Interviewer: The target is a putative HugZ protein from Puniceispirillum: MDKNDSKDIDHVSIARDIDRLLACKSLIVTTALANEIPEIGTAPFINHDESLYIYSSHLSKHTRVLLETKKAHFMLCQDECDTQNIWARHRLKFTAGINEIARDDADFPLLCDKFESAFGPTMGLIRDFADFHMLRLKPVSGVLVLGFAKAFEVKGPDFEIVSHLRSA

The starting nanobody, numbered sequentially, is: EVQLVESGGGLVQPGGSLRLSCAASGRTSSIKSMGWFRQAPGQEREFVALIIPSDGRTDYSDSAKGRFTISRDNAKNTVYLQMNSLKPEDTGVYFCAAGGGFGSGRSYWGQGTQVTVSS

Predicted complex (target, then binder):
């Protein structure tokens, strides 16, 4: 092969696949304190201004650990019912930095409105629940898998494709 | 401020029905949304149903859809939860909640009413 692996990538098709994964309603998030088994959770999310946002209760342990570690992996995964070959299920796994949007931040009511628009009127009530935290996930880097031998390194908040990951 | 009082809980056999009421008093004009949550012993509080009193929009948990109906009587500042086809897993304390929709972290809660579904 005479070319860089990134030059052989169909960037338009892959960008479309990433957009399809970003259209999921919820994500899986994991985080860990040192020497502990990682916490895992699911949360509805919105995509806004190069970040993902979740709104999650402090009563859930994964929320408490996220607030402490300020970092996580998140995963977006094709639904099983939409997957023709389960071994080739589309998925995006990414590291992210975490920070909280405080209730007195000017962005907090705007993000609440986006959640209500996306997910319905229940957000209109729980936006007043003091145990909930608005968490910003800043995407750093990760892997996109589209099938056998179709894994790509992806980086940054805009999900730029860096390289085609190949088996040794 | 806003005060919420639930009523209508009780003991019922599986397959039976109950109707819960939540009466709001105080500064009720500040309420944008009202809803029901439930909590079984040793479990986290979970969402059941919500209504927007001004326009009647509703939302339901998956476990409540098709069996439970939330409704309102704005003249009485009261919200109802009609629970049909009750199952043992519906057992718990049912709480009414209300909020102004500002995102300030201020919400109002009743004391809860016990629902027990047992043969």
């Amino acid at each position: 092969m005479d070319k860089n692996d990134s030059k052989d990538i169909d960037h338009v098709s892959i960008a479309r696949d990433i957009d399809r994964l970003l259209a999921c309603k919820s994500l899986i998030v994991t985080t860990a304190l040192a020497n502990e088994i990682p916490e895992i959770g699911t949360a509805p999310f919105i995509n806004h201004d190069e970040s993902l946002y979740i709104y999650s209760s402090h009563l859930s342990k994964h929320t408490r650990v996220l607030l402490e570690t300020k970092k996580a992996h998140f995963m977006l995964c094709q639904d099983e019912c939409d997957t023709q070959n389960i071994w080739a299920r589309h998925r995006l796994k990414f590291t992210a930095g975490i920070n909280e949007i405080a209730r007195d931040d000017a962005d907090f009511p705007l993000l609440c409105d986006k959640f209500e628009s996306a997910f319905g009127p229940t957000m209109g009530l729980i936006r007043d629940f003091a145990d909930f935290h608005m968490l910003r996930l800043k995407p750093v880097s990760g892997v996109l898998v589209l099938g056998f031998a179709k894994a790509f390194e992806v980086k940054g908040p805009d999900f730029e494709i860096v390289s085609h990951l190949r088996s040794a | 401020e806003v005060q919420l009082v639930e009523s209508g809980g009780g003991l019922v056999q599986p397959g039976g029905s109950l109707r819960l009421s939540c009466a709001a008093s105080g500064r009720t004009s500040s309420i944008k949304s009202m809803g029901w949550f439930r909590q079984a012993p040793g479990q986290e509080r979970e969402f059941v149903a919500l209504i927007i009193p001004s326009d009647g929009r509703t939302d339901y948990s998956d476990s409540a859809k098709g069996r439970f109906t939330i409704s309102r009587d704005n003249a009485k500042n009261t919200v109802y939860l009609q629970m049909n086809s009750l199952k043992p897993e519906d057992t718990g304390v049912y709480f009414c909640a209300a909020g102004g929709g500002f995102g300030s972290g201020r919400s109002y809660w009743g004391q809860g009413t016990q629902v027990t579904v047992s043969s």

Designer: All structures and binding effects here come from computed models of the complex, not from measurements.

Interviewer: The first step is A97S/G101N, in CDR3. A97 grazes target L125 and F129, while G101's backbone hydrogen-bonds to target R127 and D128. What happens?

Designer: The pair is predicted to destabilize the complex greatly, leaving no reliable pose. The loop may need glycine's flexibility at 101, though either change could be responsible.

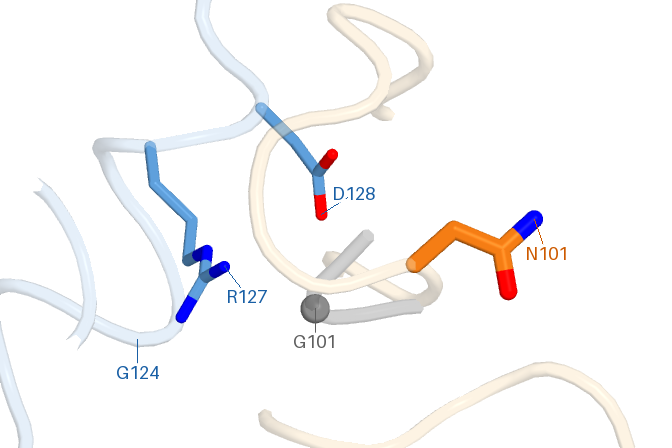
G101N overlaid on the earlier pose near target G124, R127 and D128, with the old side chain gray, the new orange and the target blue. Here and below, any dashes link polar atoms that lie close in one sampled model; the text goes by what most predictions agree on, which may be fewer bonds.

Interviewer: And F102E/G103K? F102 brushes target R127 and D128; G103's backbone hydrogen-bonds to target R103 and D128.

Designer: Strong destabilization is predicted, with no dependable placement. Lysine might crowd the loop or repel the target's arginines.

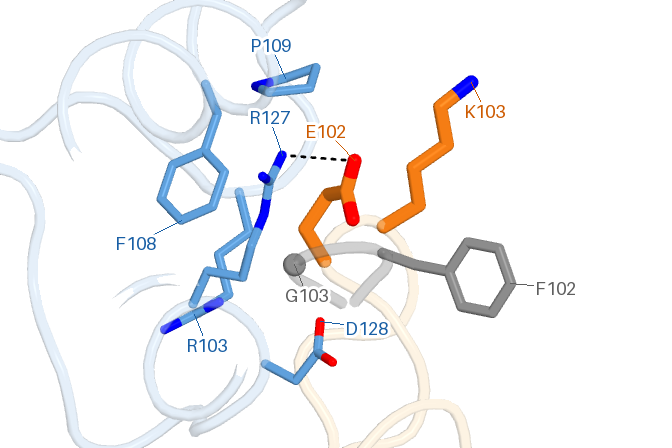
F102E/G103K near target R103, F108, P109, R127 and D128.

Interviewer: What about S104T/S107D? S104's backbone hydrogen-bonds to target D128, and S107 rests against target D128 and F129.

Designer: This step is predicted to destabilize the complex. T104 loses the hydrogen bond, and D107 retains only the F129 contact. An added carboxylate probably sits poorly beside acidic D128.

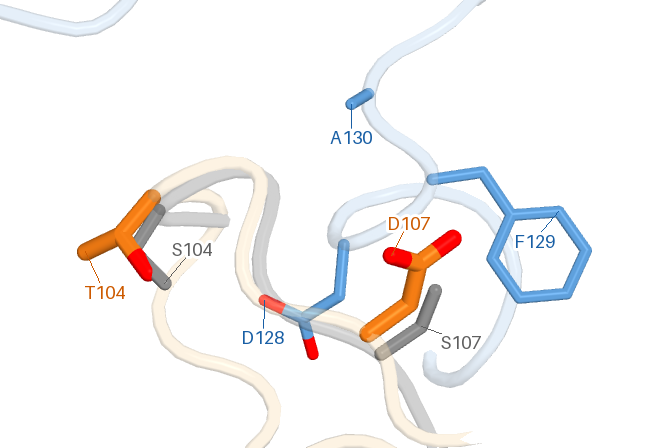
S104T/S107D near target D128, F129 and A130.

Interviewer: G99A/S107I changes that same serine, plus a glycine that skims target L125 and D128.

Designer: A less stable complex is predicted. A99 meets D128, I107 keeps serine's partners, and binder R57 gains a salt bridge to target E116. But binder G100 loses its backbone hydrogen bond to D128, which may outweigh those gains.

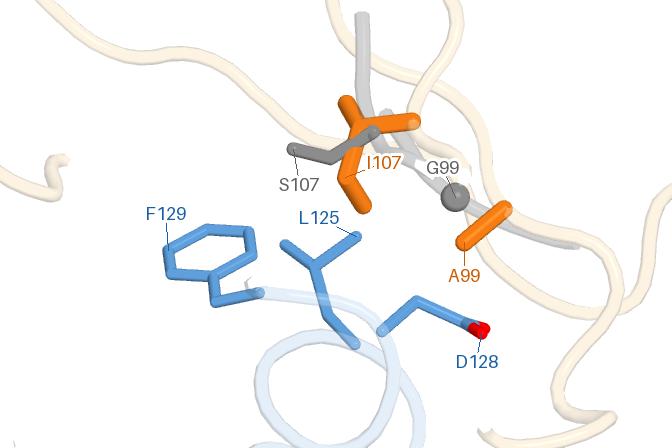
G99A/S107I near target L125, D128 and F129.

Interviewer: How does D59N/G101S fare? D59, in CDR2, touches target P121 and hydrogen-bonds to T122; G101 bonds to target R127 and D128.

Designer: It is predicted to destabilize the complex severely, and the pose is uncertain. Neutral asparagine may accept the hydrogen bond less well, or serine may restrict CDR3.

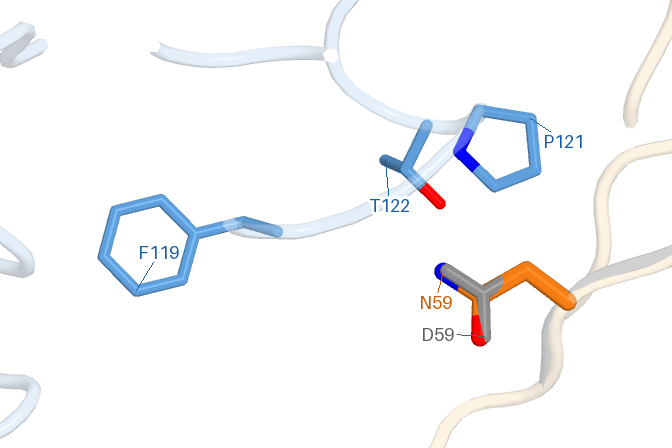
D59N overlaid on the earlier pose near target F119, P121 and T122.

Interviewer: And G100R/G105Y? G100 bonds to target D128, while G105 lightly contacts target R103, R127, D128 and A130.

Designer: The prediction is a large loss of stability, without a trustworthy pose. Two bulky side chains probably cannot fit where these glycines lie.

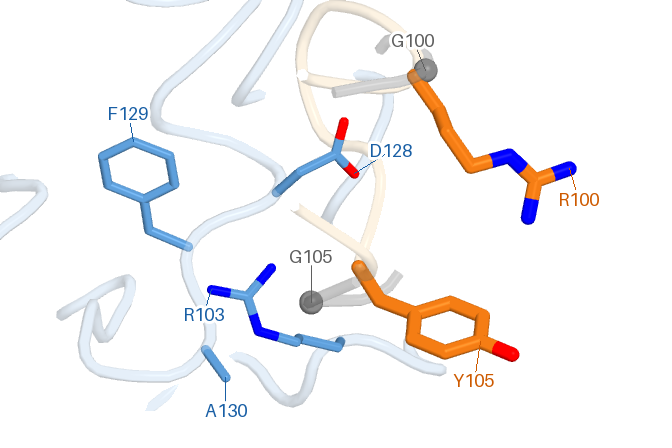
G100R/G105Y overlaid on the earlier pose near target R103, D128, F129 and A130.

Interviewer: Next is L50R/G103T. L50, in CDR2, nestles against target P121, T122 and L125; G103 bonds to target R103 and D128.

Designer: These changes are predicted to destabilize the complex sharply. No clear placement emerges, but burying a charge in that largely nonpolar patch is plausibly costly, as is losing the glycine.

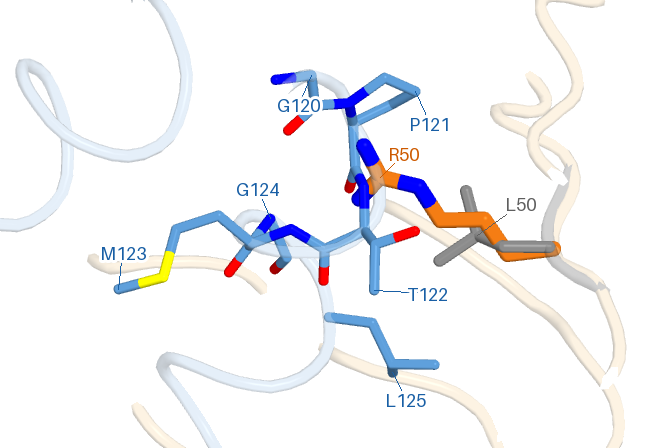
L50R overlaid on the earlier pose near target G120 through L125.

Interviewer: What of I52M/S107F? I52, in CDR2, leans on target P121, and S107 on target D128 and F129.

Designer: Predicted stability falls steeply, and the new contacts are unresolved. Phenylalanine may be too large for position 107, though its effect isn't isolated.

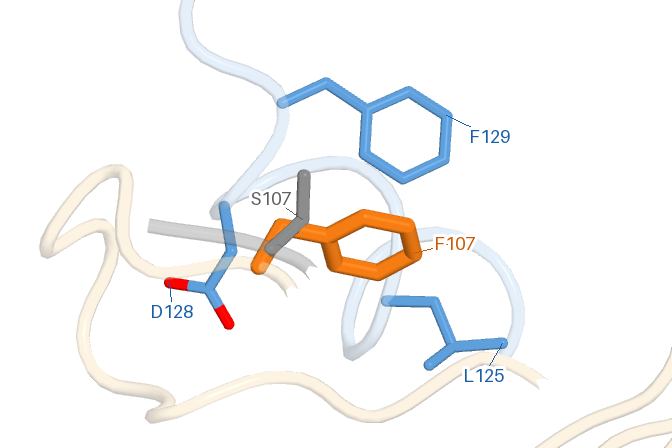
S107F near target L125, D128 and F129.

Interviewer: L50D/S104N replaces the leucine against target P121, T122 and L125, and the serine bonded to target D128.

Designer: That is predicted to destabilize the complex greatly, with no credible pose. As with arginine, a charge at 50 probably suits the nonpolar surface badly.

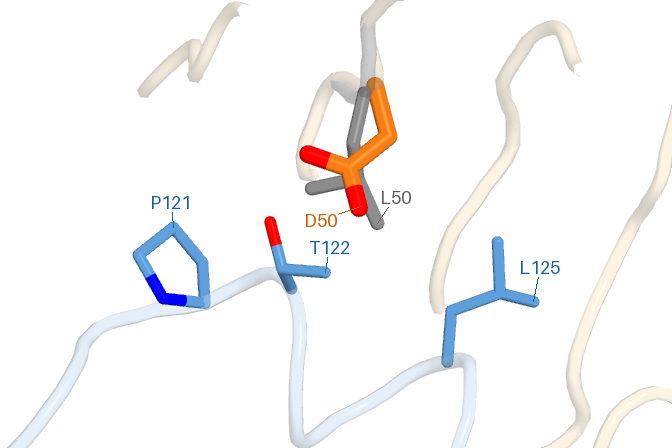
L50D overlaid on the earlier pose near target P121, T122 and L125.

Interviewer: And S33I/D59N? S33, in CDR1, touches target L125, and D59 bonds to target T122.

Designer: Heavy destabilization is predicted, and the binder's placement is unclear. Isoleucine could crowd L125, or losing aspartate could weaken the T122 bond.

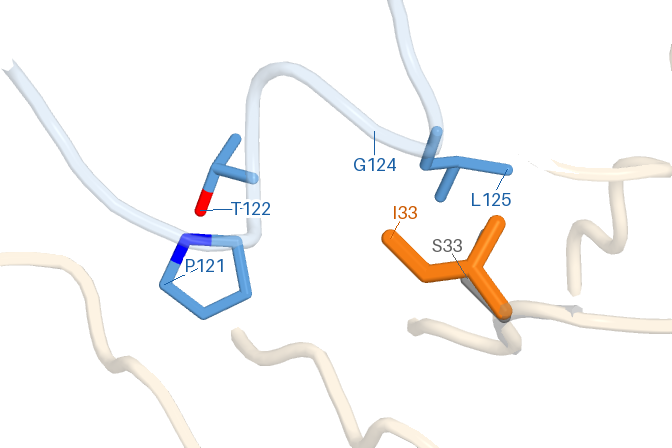
S33I overlaid on the earlier pose near target P121, T122, G124 and L125.

Interviewer: What about G103R/R106S? Both original residues hydrogen-bond through their backbones to target D128, and G103 also to target R103.

Designer: The pair is predicted to destabilize the complex strongly, leaving the pose in doubt. Every replacement of G103 so far fares badly, suggesting a need for glycine, although each comes with another change.

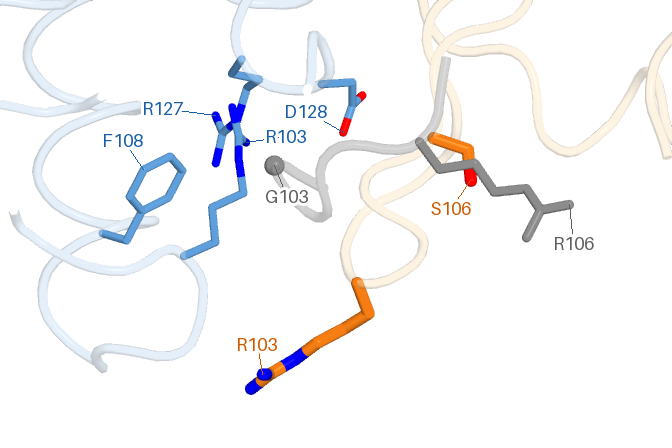
G103R/R106S overlaid on the earlier pose near target R103, F108, R127 and D128.

Interviewer: Then I52L/A97L? I52 contacts target P121, while A97 just reaches target L125 and F129.

Designer: The modelled complex is far less stable, with no reliable contacts to inspect. There may be too little room for leucine at 97. The starting design is still the template.

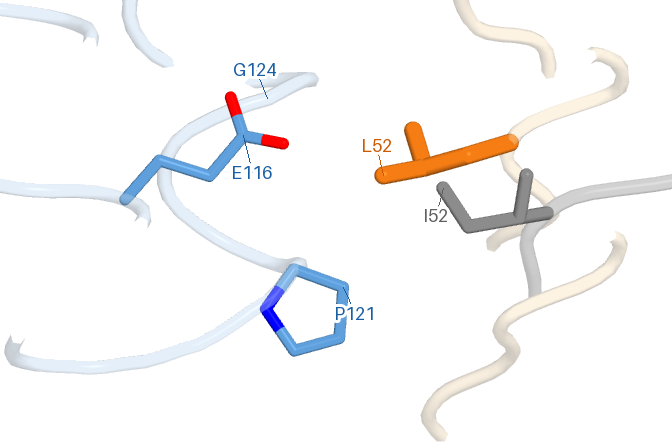
I52L near target E116, P121 and G124.

Interviewer: How about L50I/I52T? Both original residues touch target P121, and L50 also meets T122 and L125.

Designer: This step is predicted to stabilize the complex and becomes the template. I50 keeps leucine's partners, T52 only grazes P121, and binder R57 now lies against that proline. Isoleucine preserves the nonpolar contact, while the smaller threonine may make room for R57; neither can be credited alone.

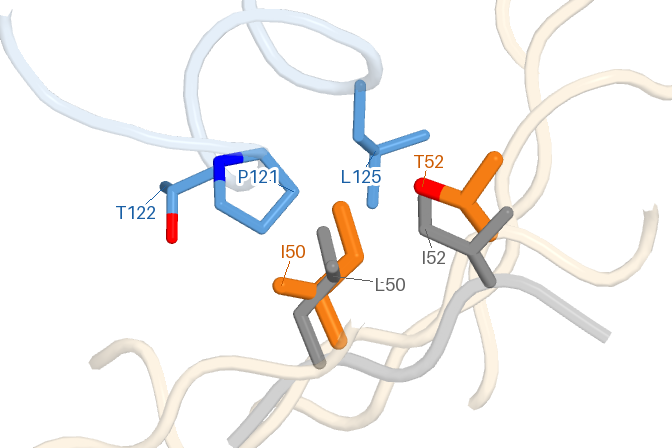
L50I/I52T near target P121, T122 and L125.

Interviewer: On that template, what does G99A/G105A do? G99 skims target L125 and D128; G105 skims target R103, R127, D128 and A130.

Designer: It is predicted to destabilize the complex severely, with no convincing pose. Such light contacts hardly explain that; perhaps even added methyl groups disturb the loop's shape.

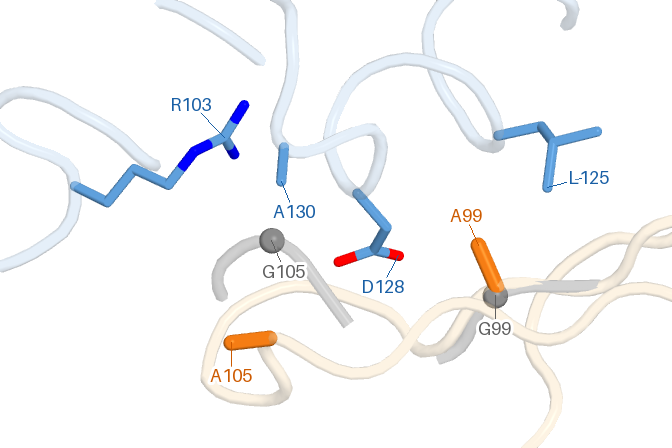
G99A/G105A overlaid on the earlier pose near target R103, L125, D128 and A130.

Interviewer: And D59N/R106N? D59 bonds to target T122, and R106 pairs backbone to backbone with target D128.

Designer: A large destabilization is predicted, and the pose is unsettled. D59N recurs in poor variants, hinting that the carboxylate matters, but it never appears alone.

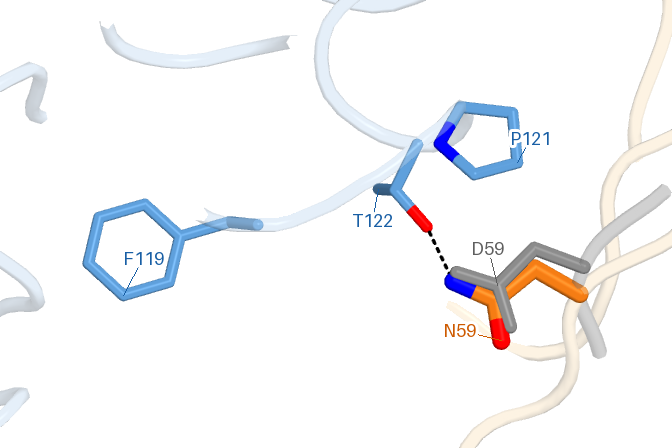
D59N near target F119, P121 and T122.

Interviewer: Next is K32Y/S104A. K32, in CDR1, has no consistent target contact, while S104's backbone bonds to target D128.

Designer: Together they are predicted to stabilize the complex, and both join the template. Y32 hydrogen-bonds to target E116 and lies against E116 and G124. A104 keeps the backbone bond, which needs no serine hydroxyl. Tyrosine's ring and hydroxyl plausibly help by extending the interface, though alanine may contribute too.

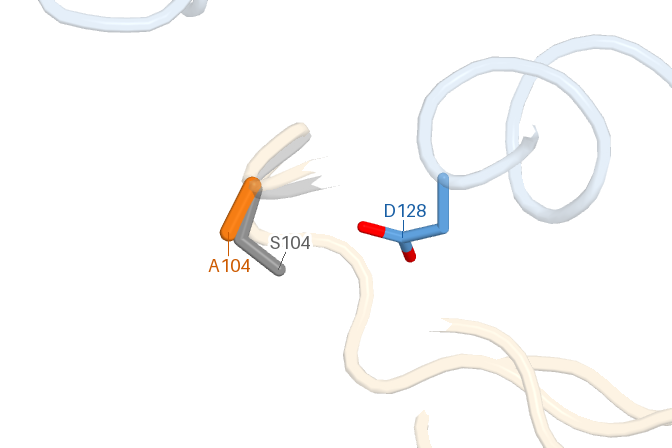
S104A near target D128.

Interviewer: What about G101N/S107T? G101 bonds to target R127 and D128, and S107 now rests on target F129.

Designer: This is predicted to destabilize the complex greatly, with no dependable placement, so the template stands. Losing glycine at 101 is again a likely cause, although branched threonine could also crowd position 107.

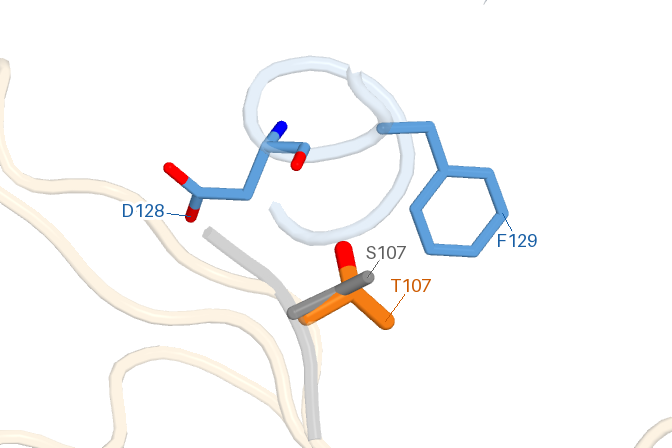
S107T overlaid on the earlier pose near target D128 and F129.

Interviewer: Which design is best overall?

Designer: The one carrying K32Y/L50I/I52T/S104A: EVQLVESGGGLVQPGGSLRLSCAASGRTSSIYSMGWFRQAPGQEREFVAIITPSDGRTDYSDSAKGRFTISRDNAKNTVYLQMNSLKPEDTGVYFCAAGGGFGAGRSYWGQGTQVTVSS

Its complex is predicted to be far more stable than the starting one, with moderate confidence in the modelled interface.

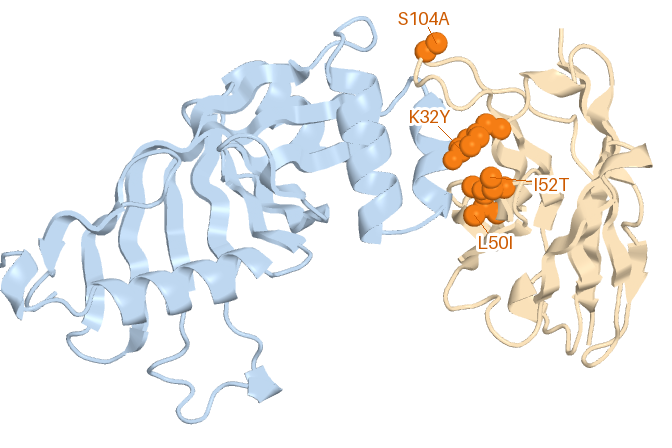
The whole final complex, with the target pale blue, the binder pale orange and side chains that differ from the start as orange spheres.

Interviewer: So what does this target want from a binder?

Designer: The predictions favor a glycine-rich CDR3 that holds target D128 through the backbones of binder G100, G101, G103, A104 and R106, also reaching target R103 and R127. They favor small residues at binder positions 33, 97, 104 and 107, with framework aromatics nearby: F37 against target L125 and F129, and W109 against F129.

Around target P121, T122 and L125, they favor nonpolar I50 paired with T52, and D59 hydrogen-bonding to T122. Target E116 takes a hydrogen bond from binder Y32 and a salt bridge from binder R57.

They disfavor replacing CDR3 glycines, putting a charge at 50, neutralizing D59, or adding bulk or acid at 107. Because every step pairs two changes, these preferences for single positions remain inferences.